# Designing an antibody Fv against an acyl carrier protein

The target is an acyl carrier protein from Eubacteriales: MDRNEILNKLREIFSDKLKIVSNPEMVNESTNLSTDYNIDSMKVISLIVELEELFGISIDSEDITIETLTEVGKLITFIENGK

The starting binder is an antibody Fv, a pair of heavy-chain and light-chain variable domains: VH: DVQLQESGPSLVKPSQTLSLTCSVTGDSMTLGESSWIRKFPGNRLEYMGFVPSERLIYYNPSLKSRISITRDTSKNQYYLDLNSVTTEDTATYYCANNFVEYWGQGTLVTVSA VL: DIVLTQSPATLSVTPGNSVSLSCRASQSISTQLHWYQQKSHESPRLLIKYGNQLVSGIPSRFSGSGSGTDFTLSINSVETEDFGMYFCQQSRGFQFTFGGGTKLEIK

Predicted structure:
């Protein structure tokens, strides 16, 4: 799965599942969910659940930081590497 | 809709382990964040912890040495174990899901000699 | 921990009148505050999320406002079914905390 395909799936999660983004096309690799979309800890937890379901990856809090989860470019890299 | 039901003992002796089960039923058969919350006498609510995935666990720091939350997705259940209880652990225990939009009915657990 | 202080502890109101309940945070939590109702012998029910977002199925007489540290839950024209406890809860940090509650009772 290439980076653009991952980005499109993340746009769907942010818009449809988490409902934190009204215009998903504005989300790109430079997007920071914390500063740009006021994401809170409840939404971060929801994001983790959706990522494990959609991408079939195991996310461990010791392996990933809140920074990695909320910076879209870093999140795509994490998904690309399979963890 | 999702329904949650707590089950377990209503009386536990001091120094024992309190063990509760949350059964999740309904059209959406997801355990979500698998939260446990308790309400003390006097109406104080306390978040005990949550497990949003198999490998991510958060516990209230005041309980971290005594608490365990585990999940069994095949049974649509998750569990609370609270070790070494005292009378101060007497409370109504709730399981909750979907960022606490869905709550169980609550079960009163009394810790008494 | 982020401390939430609710006031008043008890609020007596005649049905048909309007009330406002206060929740104050010990530090800024942006709009990351949620309101719950708990009636006697019932589980808590989410009313308002993220400061002002009314949950589906909750009557429109409920509304929320505020940001930062000062938040208000308003009930316009209180009905007899509205009496009970009201709690605020913050989600800014992973350690979610609740306020001490406000009891809404008949005057």
């Amino acid at each position: 799965m290439d980076r653009n395909e991952i980005l499109n799936k993340l746009r769907e999660i942010f818009s449809d599942k988490l409902k934190i983004v009204s215009n998903p096309e504005m989300v790109n690799e430079s997007t920071n969910l914390s500063t740009d979309y006021n994401i809170d800890s409840m939404k971060v937890i929801s994001l983790i659940v959706e990522l494990e379901e959609l991408f079939g990856i195991s996310i461990d809090s010791e392996d990933i930081t809140i920074e990695t989860l909320t910076e879209v470019g870093k999140l795509i890299t994490f998904i690309e590497n399979g963890k | 809709d999702v329904q949650l039901q707590e089950s377990g003992p209503s009386l536990v002796k001091p120094s024992q382990t309190l063990s509760l089960t949350c059964s999740v039923t309904g059209d959406s058969m997801t355990l979500g964040e698998s939260s446990w919350i308790r309400k003390f006498p006097g109406n104080r609510l306390e978040y005990m912890g949550f497990v949003p995935s198999e490998r991510l666990i958060y516990y209230n720091p005041s309980l971290k040495s005594r608490i365990s939350i585990t999940r069994d997705t095949s049974k649509n259940q998750y569990y609370l174990d609270l070790n070494s209880v005292t009378t101060e652990d007497t409370a109504t225990y709730y399981c909750a899901n979907n960022f606490v939009e869905y709550w169980g009915q609550g079960t009163l657990v009394t810790v008494s000699a | 921990d982020i401390v939430l202080t609710q006031s008043p502890a008890t609020l007596s109101v005649t049905p048909g009148n309007s009330v406002s309940l206060s929740c104050r945070a010990s530090q800024s939590i942006s709009t990351q505050l949620h309101w719950y109702q708990q009636k006697s012998h019932e589980s808590p029910r989410l009313l308002i999320k993220y400061g002002n977002q009314l949950v589906s199925g909750i009557p429109s007489r409920f509304s929320g406002s505020g940001s930062g540290t000062d938040f208000t839950l308003s009930i316009n024209s209180v009905e007899t079914e509205d009496f009970g406890m009201y709690f605020c809860q913050q989600s800014r940090g992973f350690q979610f905390t609740f306020g001490g509650g406000t009891k809404l009772e008949i005057k």

The site lies between target Asn38 and Leu69. A helix presents the hydrophobic Met42, Val44, Ile45, Ile48 and Val49, and the stretch after it adds Ile59, Ile64, Ile66 and Leu69. Among these sit the acidic Asp40, Glu52, Asp60 and Asp63, along with several serines.

Binder residues are labelled heavy-chain or light-chain and numbered sequentially along each chain, not by an antibody scheme. Every structure and binding outcome here is a model's prediction, and none has been measured. Each variant makes one swap in the parent sequence, meaning the best design so far, and is compared with it.

## 1. Threonine in place of light-chain Ser30

This CDR-L1 serine has no known partners, because the model cannot place the starting binder reliably. With threonine, computed binding goes down. The swap keeps a hydroxyl and adds a methyl group, but the placement stays uncertain, so no contact explains the loss.

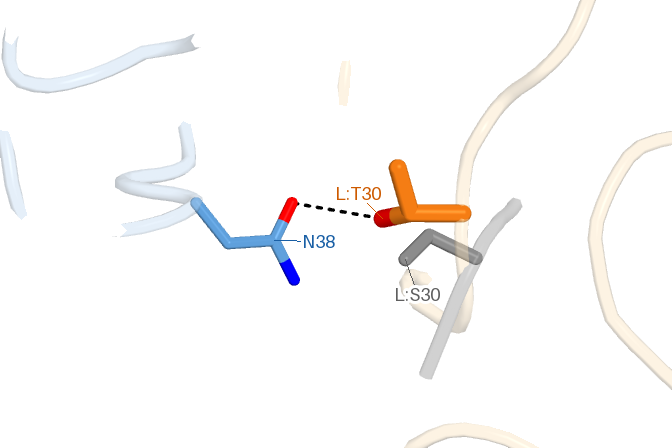
Threonine in place of light-chain Ser30 is shown with target Asn38, with the old side chain in gray, the new one in orange and the target in blue. Here and below, any dashes link polar atoms that lie close in one sampled model; the description keeps to bonds found in a majority of the models.

## 2. Alanine in place of light-chain Ser91

The swap removes the hydroxyl from a CDR-L3 serine whose contacts are undefined. The variant is less likely to bind, by the model. It has no dependable pose either, so a role for the hydroxyl is only a guess.

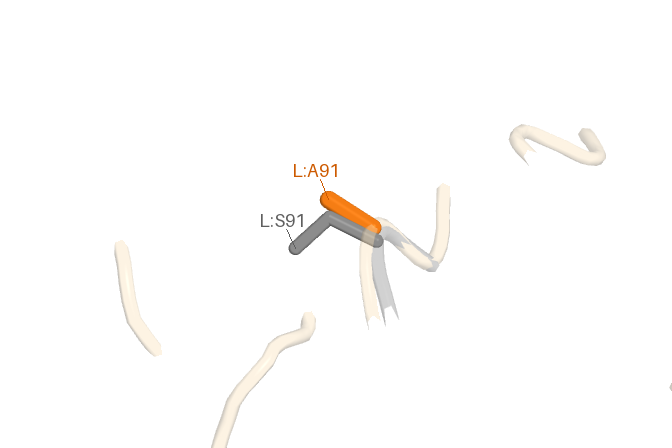
Alanine in place of light-chain Ser91 is shown with the old binder laid onto the new pose and no target residue near enough to draw.

## 3. Arginine in place of light-chain Gln32

In CDR-L1, a neutral amide with no assigned partner gives way to a longer, positive side chain. The modelled interface deteriorates. The binder's position remains unresolved, but adding positive charge is apparently not enough in itself, even against an acidic site.

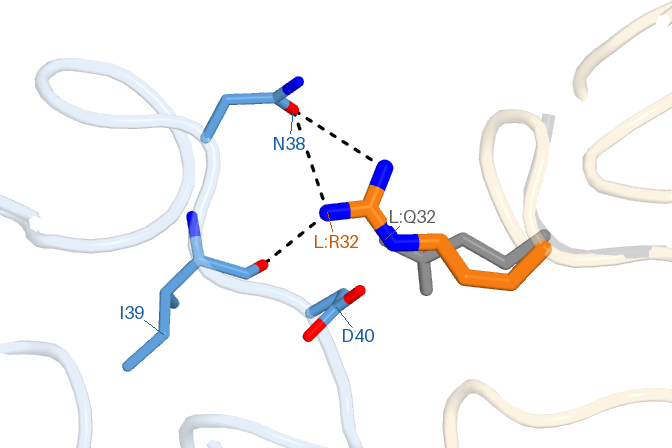
Arginine in place of light-chain Gln32 appears with target Asn38, Ile39 and Asp40, the old binder overlaid on the new pose.

## 4. Tyrosine in place of heavy-chain Ser53

A large aromatic residue replaces a small CDR-H2 serine of unknown contacts. Computed binding falls. The ring may be too bulky here, though there is no trustworthy geometry against which to check that.

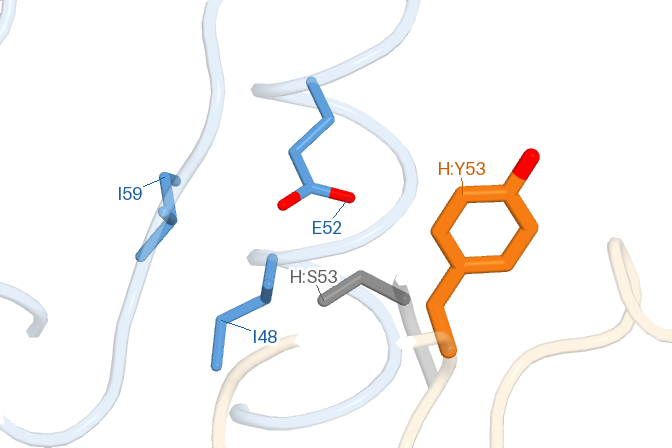
Tyrosine in place of heavy-chain Ser53 is drawn with target Ile48, Glu52 and Ile59.

## 5. Leucine in place of light-chain Arg92

This swap trades a charged CDR-L3 residue, its partners undetermined, for a hydrophobic one. By the model, binding becomes less likely. No clear pose emerges, although losing a positive charge could weaken general attraction to the acidic target.

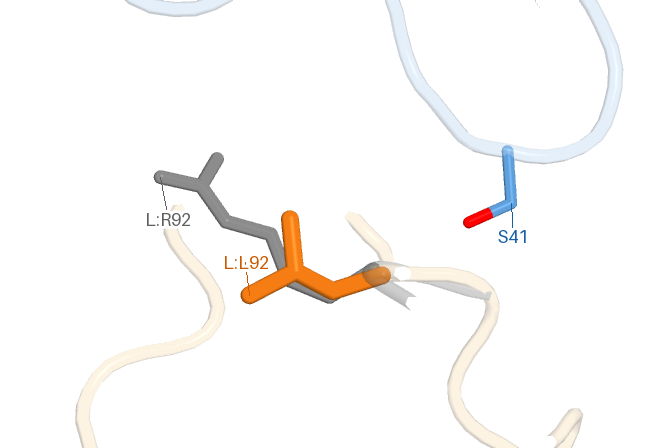
Leucine in place of light-chain Arg92 appears with target Ser41, the old binder overlaid on the new pose.

## 6. Asparagine in place of light-chain Ser91

The CDR-L3 serine, still without defined contacts, becomes a larger polar residue. The modelled interface deteriorates, and the docking stays ambiguous. Since alanine also loses ground, this position may prefer a side chain that is both small and able to hydrogen bond.

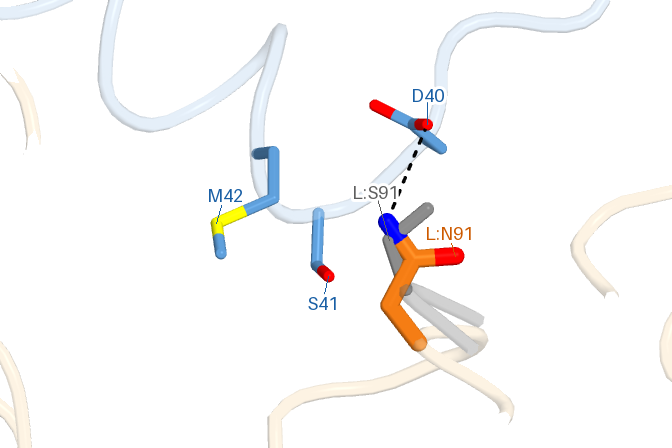
Asparagine in place of light-chain Ser91 is shown with target Asp40, Ser41 and Met42.

## 7. Proline in place of light-chain Thr31

What this CDR-L1 threonine touches is unknown. With proline, computed binding drops. Proline restricts the backbone and removes its amide hydrogen, which might distort the loop, but the complex is too uncertain to confirm it.

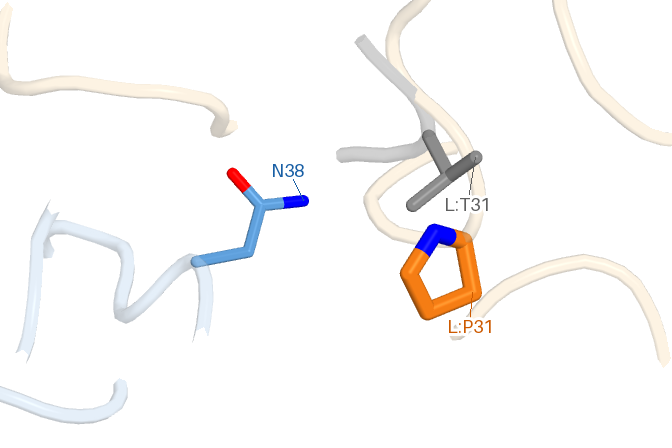
Proline in place of light-chain Thr31 is drawn with target Asn38.

## 8. Glycine in place of heavy-chain Arg55

The swap removes the whole side chain of a CDR-H2 arginine with no established partners. The result is less likely to bind, by the model. Lost charge and a floppier loop are both plausible causes, and without a settled pose they cannot be separated.

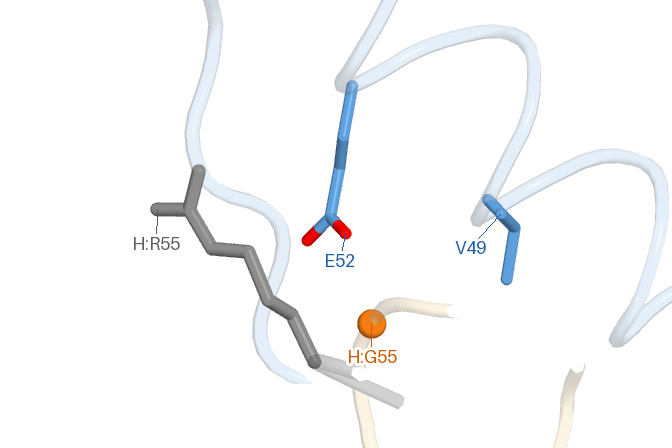
Glycine in place of heavy-chain Arg55 appears with target Val49 and Glu52, the old binder overlaid on the new pose.

## 9. Serine in place of light-chain Tyr50

This CDR-L2 position, whose contacts are unresolved, keeps a hydroxyl but gives up its ring. Computed binding goes down. The ring may supply useful surface, though the variant offers no reliable contacts to support that idea.

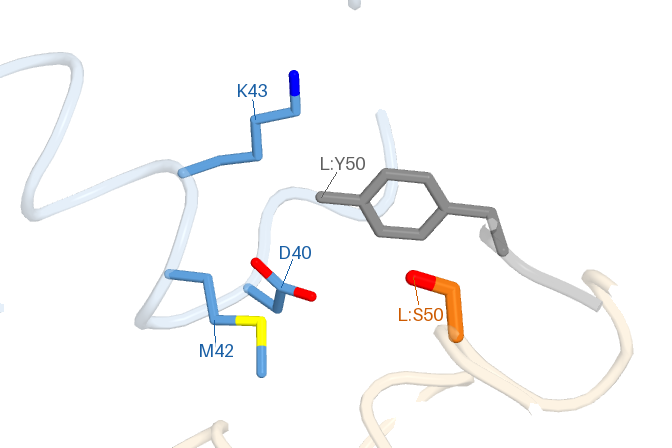
Serine in place of light-chain Tyr50 is shown with target Asp40, Met42 and Lys43.

## 10. Aspartate in place of heavy-chain Ser53

A carboxylate replaces the hydroxyl of this CDR-H2 serine, whose partners are still unknown. The modelled interface deteriorates, with the binder's placement as doubtful as before. Taken with the tyrosine variant, this suggests that a small, neutral residue suits the position.

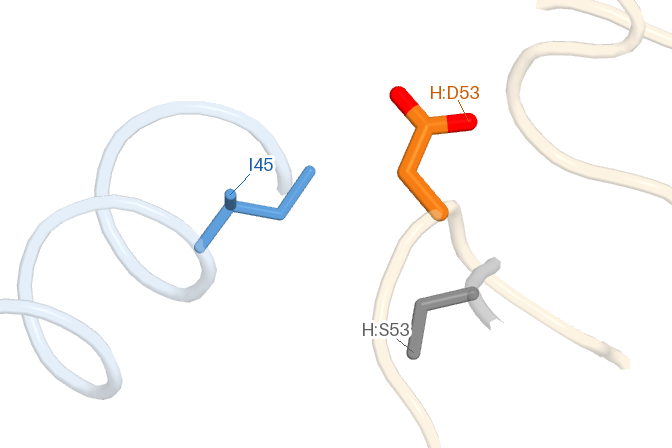
Aspartate in place of heavy-chain Ser53 appears with target Ile45, the old binder overlaid on the new pose.

## 11. Leucine in place of light-chain Tyr50

The CDR-L2 tyrosine, with no assigned contacts, becomes a branched aliphatic residue. This variant is probably less likely to bind, by the model. Its pose is unresolved, but the two swaps here hint that neither a hydroxyl nor hydrophobic bulk alone replaces tyrosine.

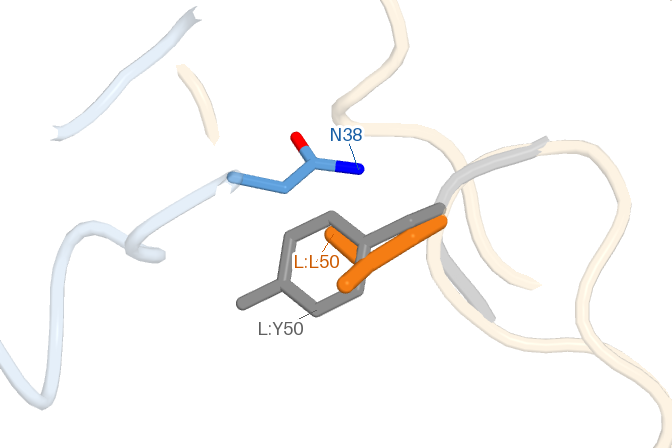
Leucine in place of light-chain Tyr50 appears with target Asn38, the old binder overlaid on the new pose.

## 12. Aspartate in place of light-chain Ser30

This swap puts a negative charge at a CDR-L1 position of undefined contacts. Computed binding probably goes down. No firm pose explains it, and repulsion from the acidic target would not account for the earlier threonine result. The starting design remains the parent sequence.

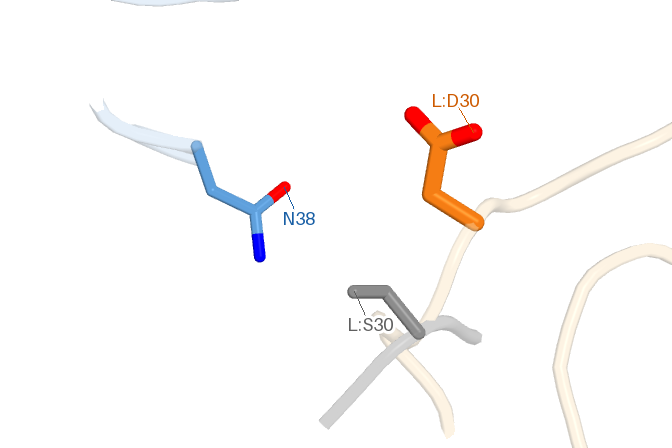
Aspartate in place of light-chain Ser30 is drawn with target Asn38.

## 13. Tyrosine in place of heavy-chain Leu56

A CDR-H2 leucine with no known partners gives way to an aromatic residue. The modelled interface improves greatly, and this variant becomes the parent sequence.

The binder now takes a well-defined position. Heavy-chain Tyr56 rests against target Ile48, Ile59, Ser61, Ile64 and Leu69, and its backbone hydrogen bonds to the backbone of target Ile59. A broad, rigid ring probably fills this mostly hydrophobic patch better than leucine does, anchoring CDR-H2 beside the target loop.

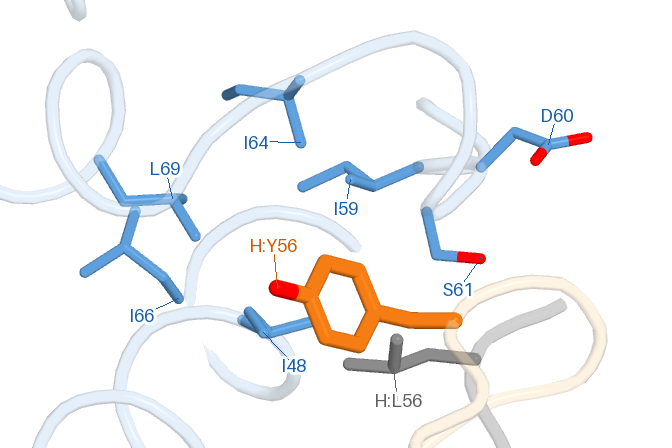
Tyrosine in place of heavy-chain Leu56 is shown with target residues including Ile48, Ile59, Ser61, Ile64 and Leu69.

## 14. Arginine in place of heavy-chain Ile57

This CDR-H2 isoleucine only grazes target Ser61. With arginine, computed binding goes up, and the swap is carried forward alongside heavy-chain Tyr56.

The new residue hydrogen bonds through its backbone to target Ser61, and heavy-chain Arg55 gains hydrogen bonds to the side chain and backbone of target Ser58. In exchange, heavy-chain Tyr56 leaves target Leu69, and light-chain Gly93 loses its backbone hydrogen bond to target Ser41. The arginine side chain has no specific partner, so the benefit may come from a better seated loop or from longer-range attraction to the acidic target.

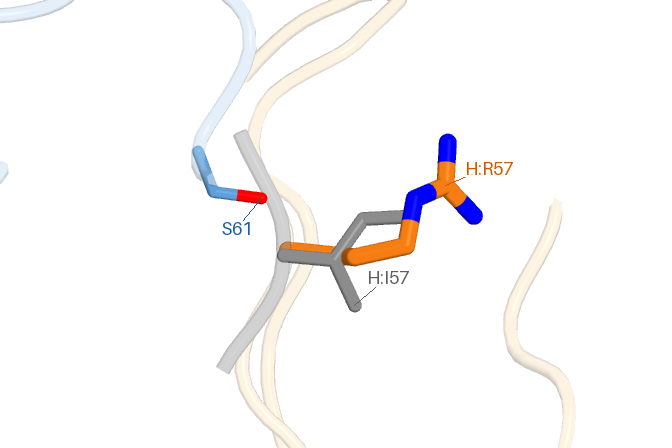
Arginine in place of heavy-chain Ile57 is drawn with target Ser61.

## 15. Serine in place of heavy-chain Tyr56

In the parent sequence, this CDR-H2 tyrosine lies against target Ile48, Ile59 and Ser61. The serine variant is far less likely to bind, by the model, so tyrosine stays.

The binder shifts, and the serine hydrogen bonds to target Glu52 and the backbone of target Ile59. Heavy-chain Arg55 trades its hydrogen bonds with target Ser58 for contact with target Gly56. Heavy-chain Tyr58 meets target Ile48, while heavy-chain Pro52 comes off target Ile45. The new contacts apparently cannot make up for a ring that covers hydrophobic surface.

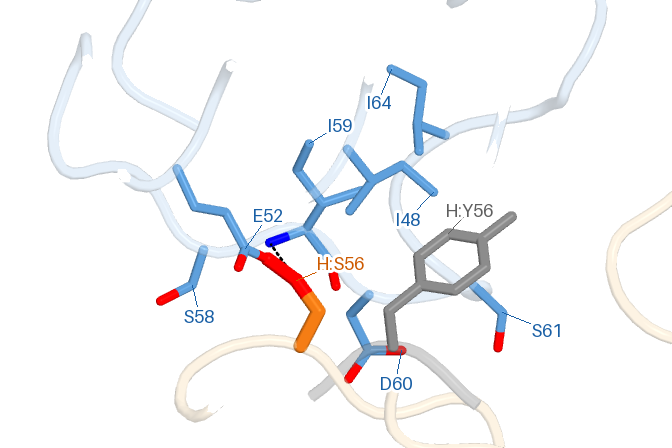
Serine in place of heavy-chain Tyr56 is shown with target residues including Ile48, Glu52, Ser58, Ile59 and Ser61.

## 16. Isoleucine in place of light-chain Arg92

This CDR-L3 arginine hydrogen bonds through its backbone to target Ser41. With isoleucine, computed binding falls sharply, and the parent sequence is kept.

The backbone bond survives, and light-chain Gly93 regains its own to target Ser41. Across the interface, however, heavy-chain Arg55 loses its hydrogen bonds to target Ser58. The local contacts do not explain so large a drop. Both leucine and isoleucine do worse than arginine here, which suggests that its charge or polarity matters.

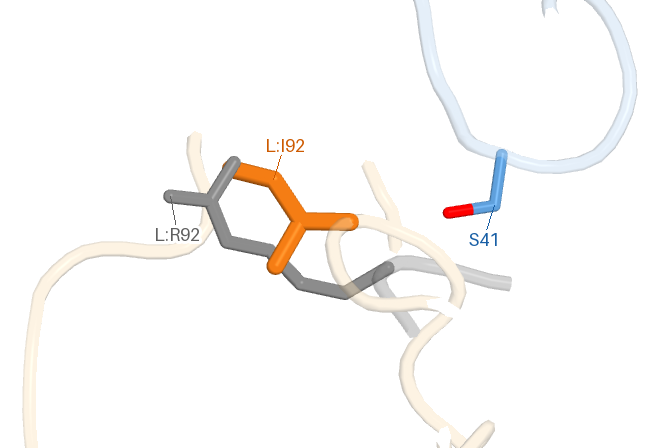
Isoleucine in place of light-chain Arg92 is drawn with target Ser41.

## 17. Alanine in place of light-chain Gly51

This CDR-L2 glycine makes no lasting contact with the target. The modelled interface improves with alanine, and the swap joins the parent sequence.

Alanine has no consistent target partner either, so contacts do not explain the gain. Its methyl group limits backbone freedom and may steady the loop that carries light-chain Tyr50.

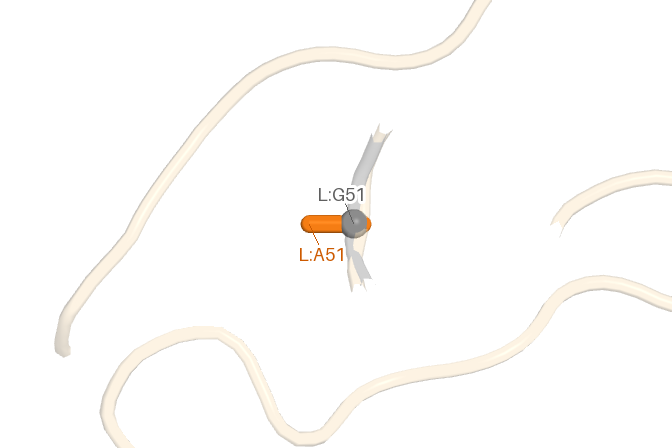
Alanine in place of light-chain Gly51 is shown with no target residue near enough to draw.

## 18. Phenylalanine in place of heavy-chain Tyr56

The CDR-H2 tyrosine sits against target Ile48, Ile59 and Ser61 and shares a backbone hydrogen bond with that Ile59. With phenylalanine, computed binding is about the same, and the parent sequence keeps tyrosine.

Phenylalanine touches the same residues. The backbone bond to target Ile59 is no longer seen, while light-chain Phe94 gains a backbone hydrogen bond to target Ser41. Since leucine and serine both do far worse than tyrosine, the aromatic ring seems to be what counts, with the hydroxyl adding little.

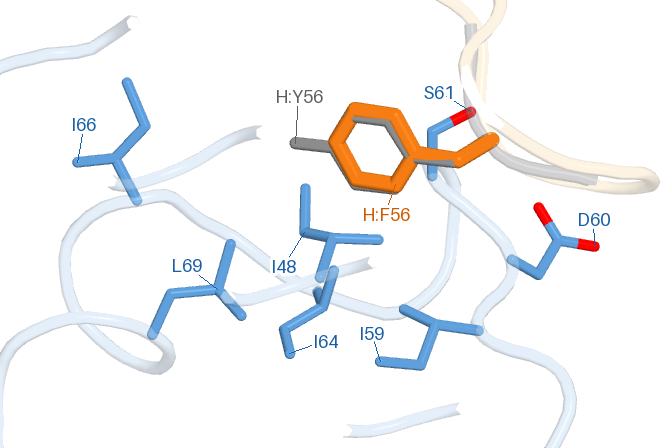
Phenylalanine in place of heavy-chain Tyr56 is shown with target residues including Ile48, Ile59 and Ser61.

## The resulting design and what the target wants

The best design is variant 17, which carries tyrosine in place of heavy-chain Leu56, arginine in place of heavy-chain Ile57 and alanine in place of light-chain Gly51: VH: DVQLQESGPSLVKPSQTLSLTCSVTGDSMTLGESSWIRKFPGNRLEYMGFVPSERYRYYNPSLKSRISITRDTSKNQYYLDLNSVTTEDTATYYCANNFVEYWGQGTLVTVSA VL: DIVLTQSPATLSVTPGNSVSLSCRASQSISTQLHWYQQKSHESPRLLIKYANQLVSGIPSRFSGSGSGTDFTLSINSVETEDFGMYFCQQSRGFQFTFGGGTKLEIK

By the model, it is far more likely to bind than the starting design, and its interface is predicted with confidence.

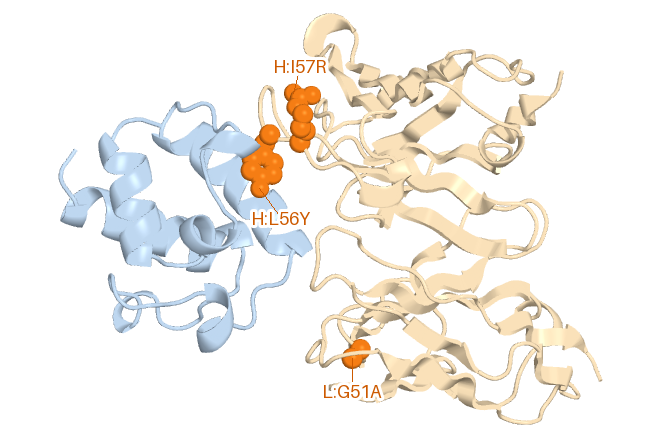
The whole final complex is shown with the target in pale blue, the binder in pale orange and the side chains that differ from the start as orange spheres.

Above all, the predictions favor an aromatic ring at heavy-chain position 56, set against target Ile48, Ile59 and Ser61. Other rings cover the target helix, although no swap tests them. Heavy-chain Phe50, Pro52 and Phe99 and light-chain Phe96 gather around target Ile45. The last two also meet target Met42, as does light-chain His34, while light-chain Phe94 reaches target Val44 and Ile66.

Around this hydrophobic center, the predictions favor neutral hydrogen-bonding side chains. Light-chain Tyr50 and Ser91 bond to target Asp40, light-chain Ser30 and Gln32 to target Asn38, and heavy-chain Ser53 to target Glu52. Arginine is preferred at heavy-chain position 55, where it forms a salt bridge with target Asp60, and at heavy-chain 57 and light-chain 92, where its role seems less direct. Alanine is preferred to glycine at light-chain 51.

The predictions argue most strongly against removing the ring at heavy-chain 56 or putting an aliphatic residue at light-chain 92. They also disfavor replacing heavy-chain Arg55 or those hydrogen-bonding residues, and placing proline at light-chain 31, though that evidence comes from variants without a reliable pose.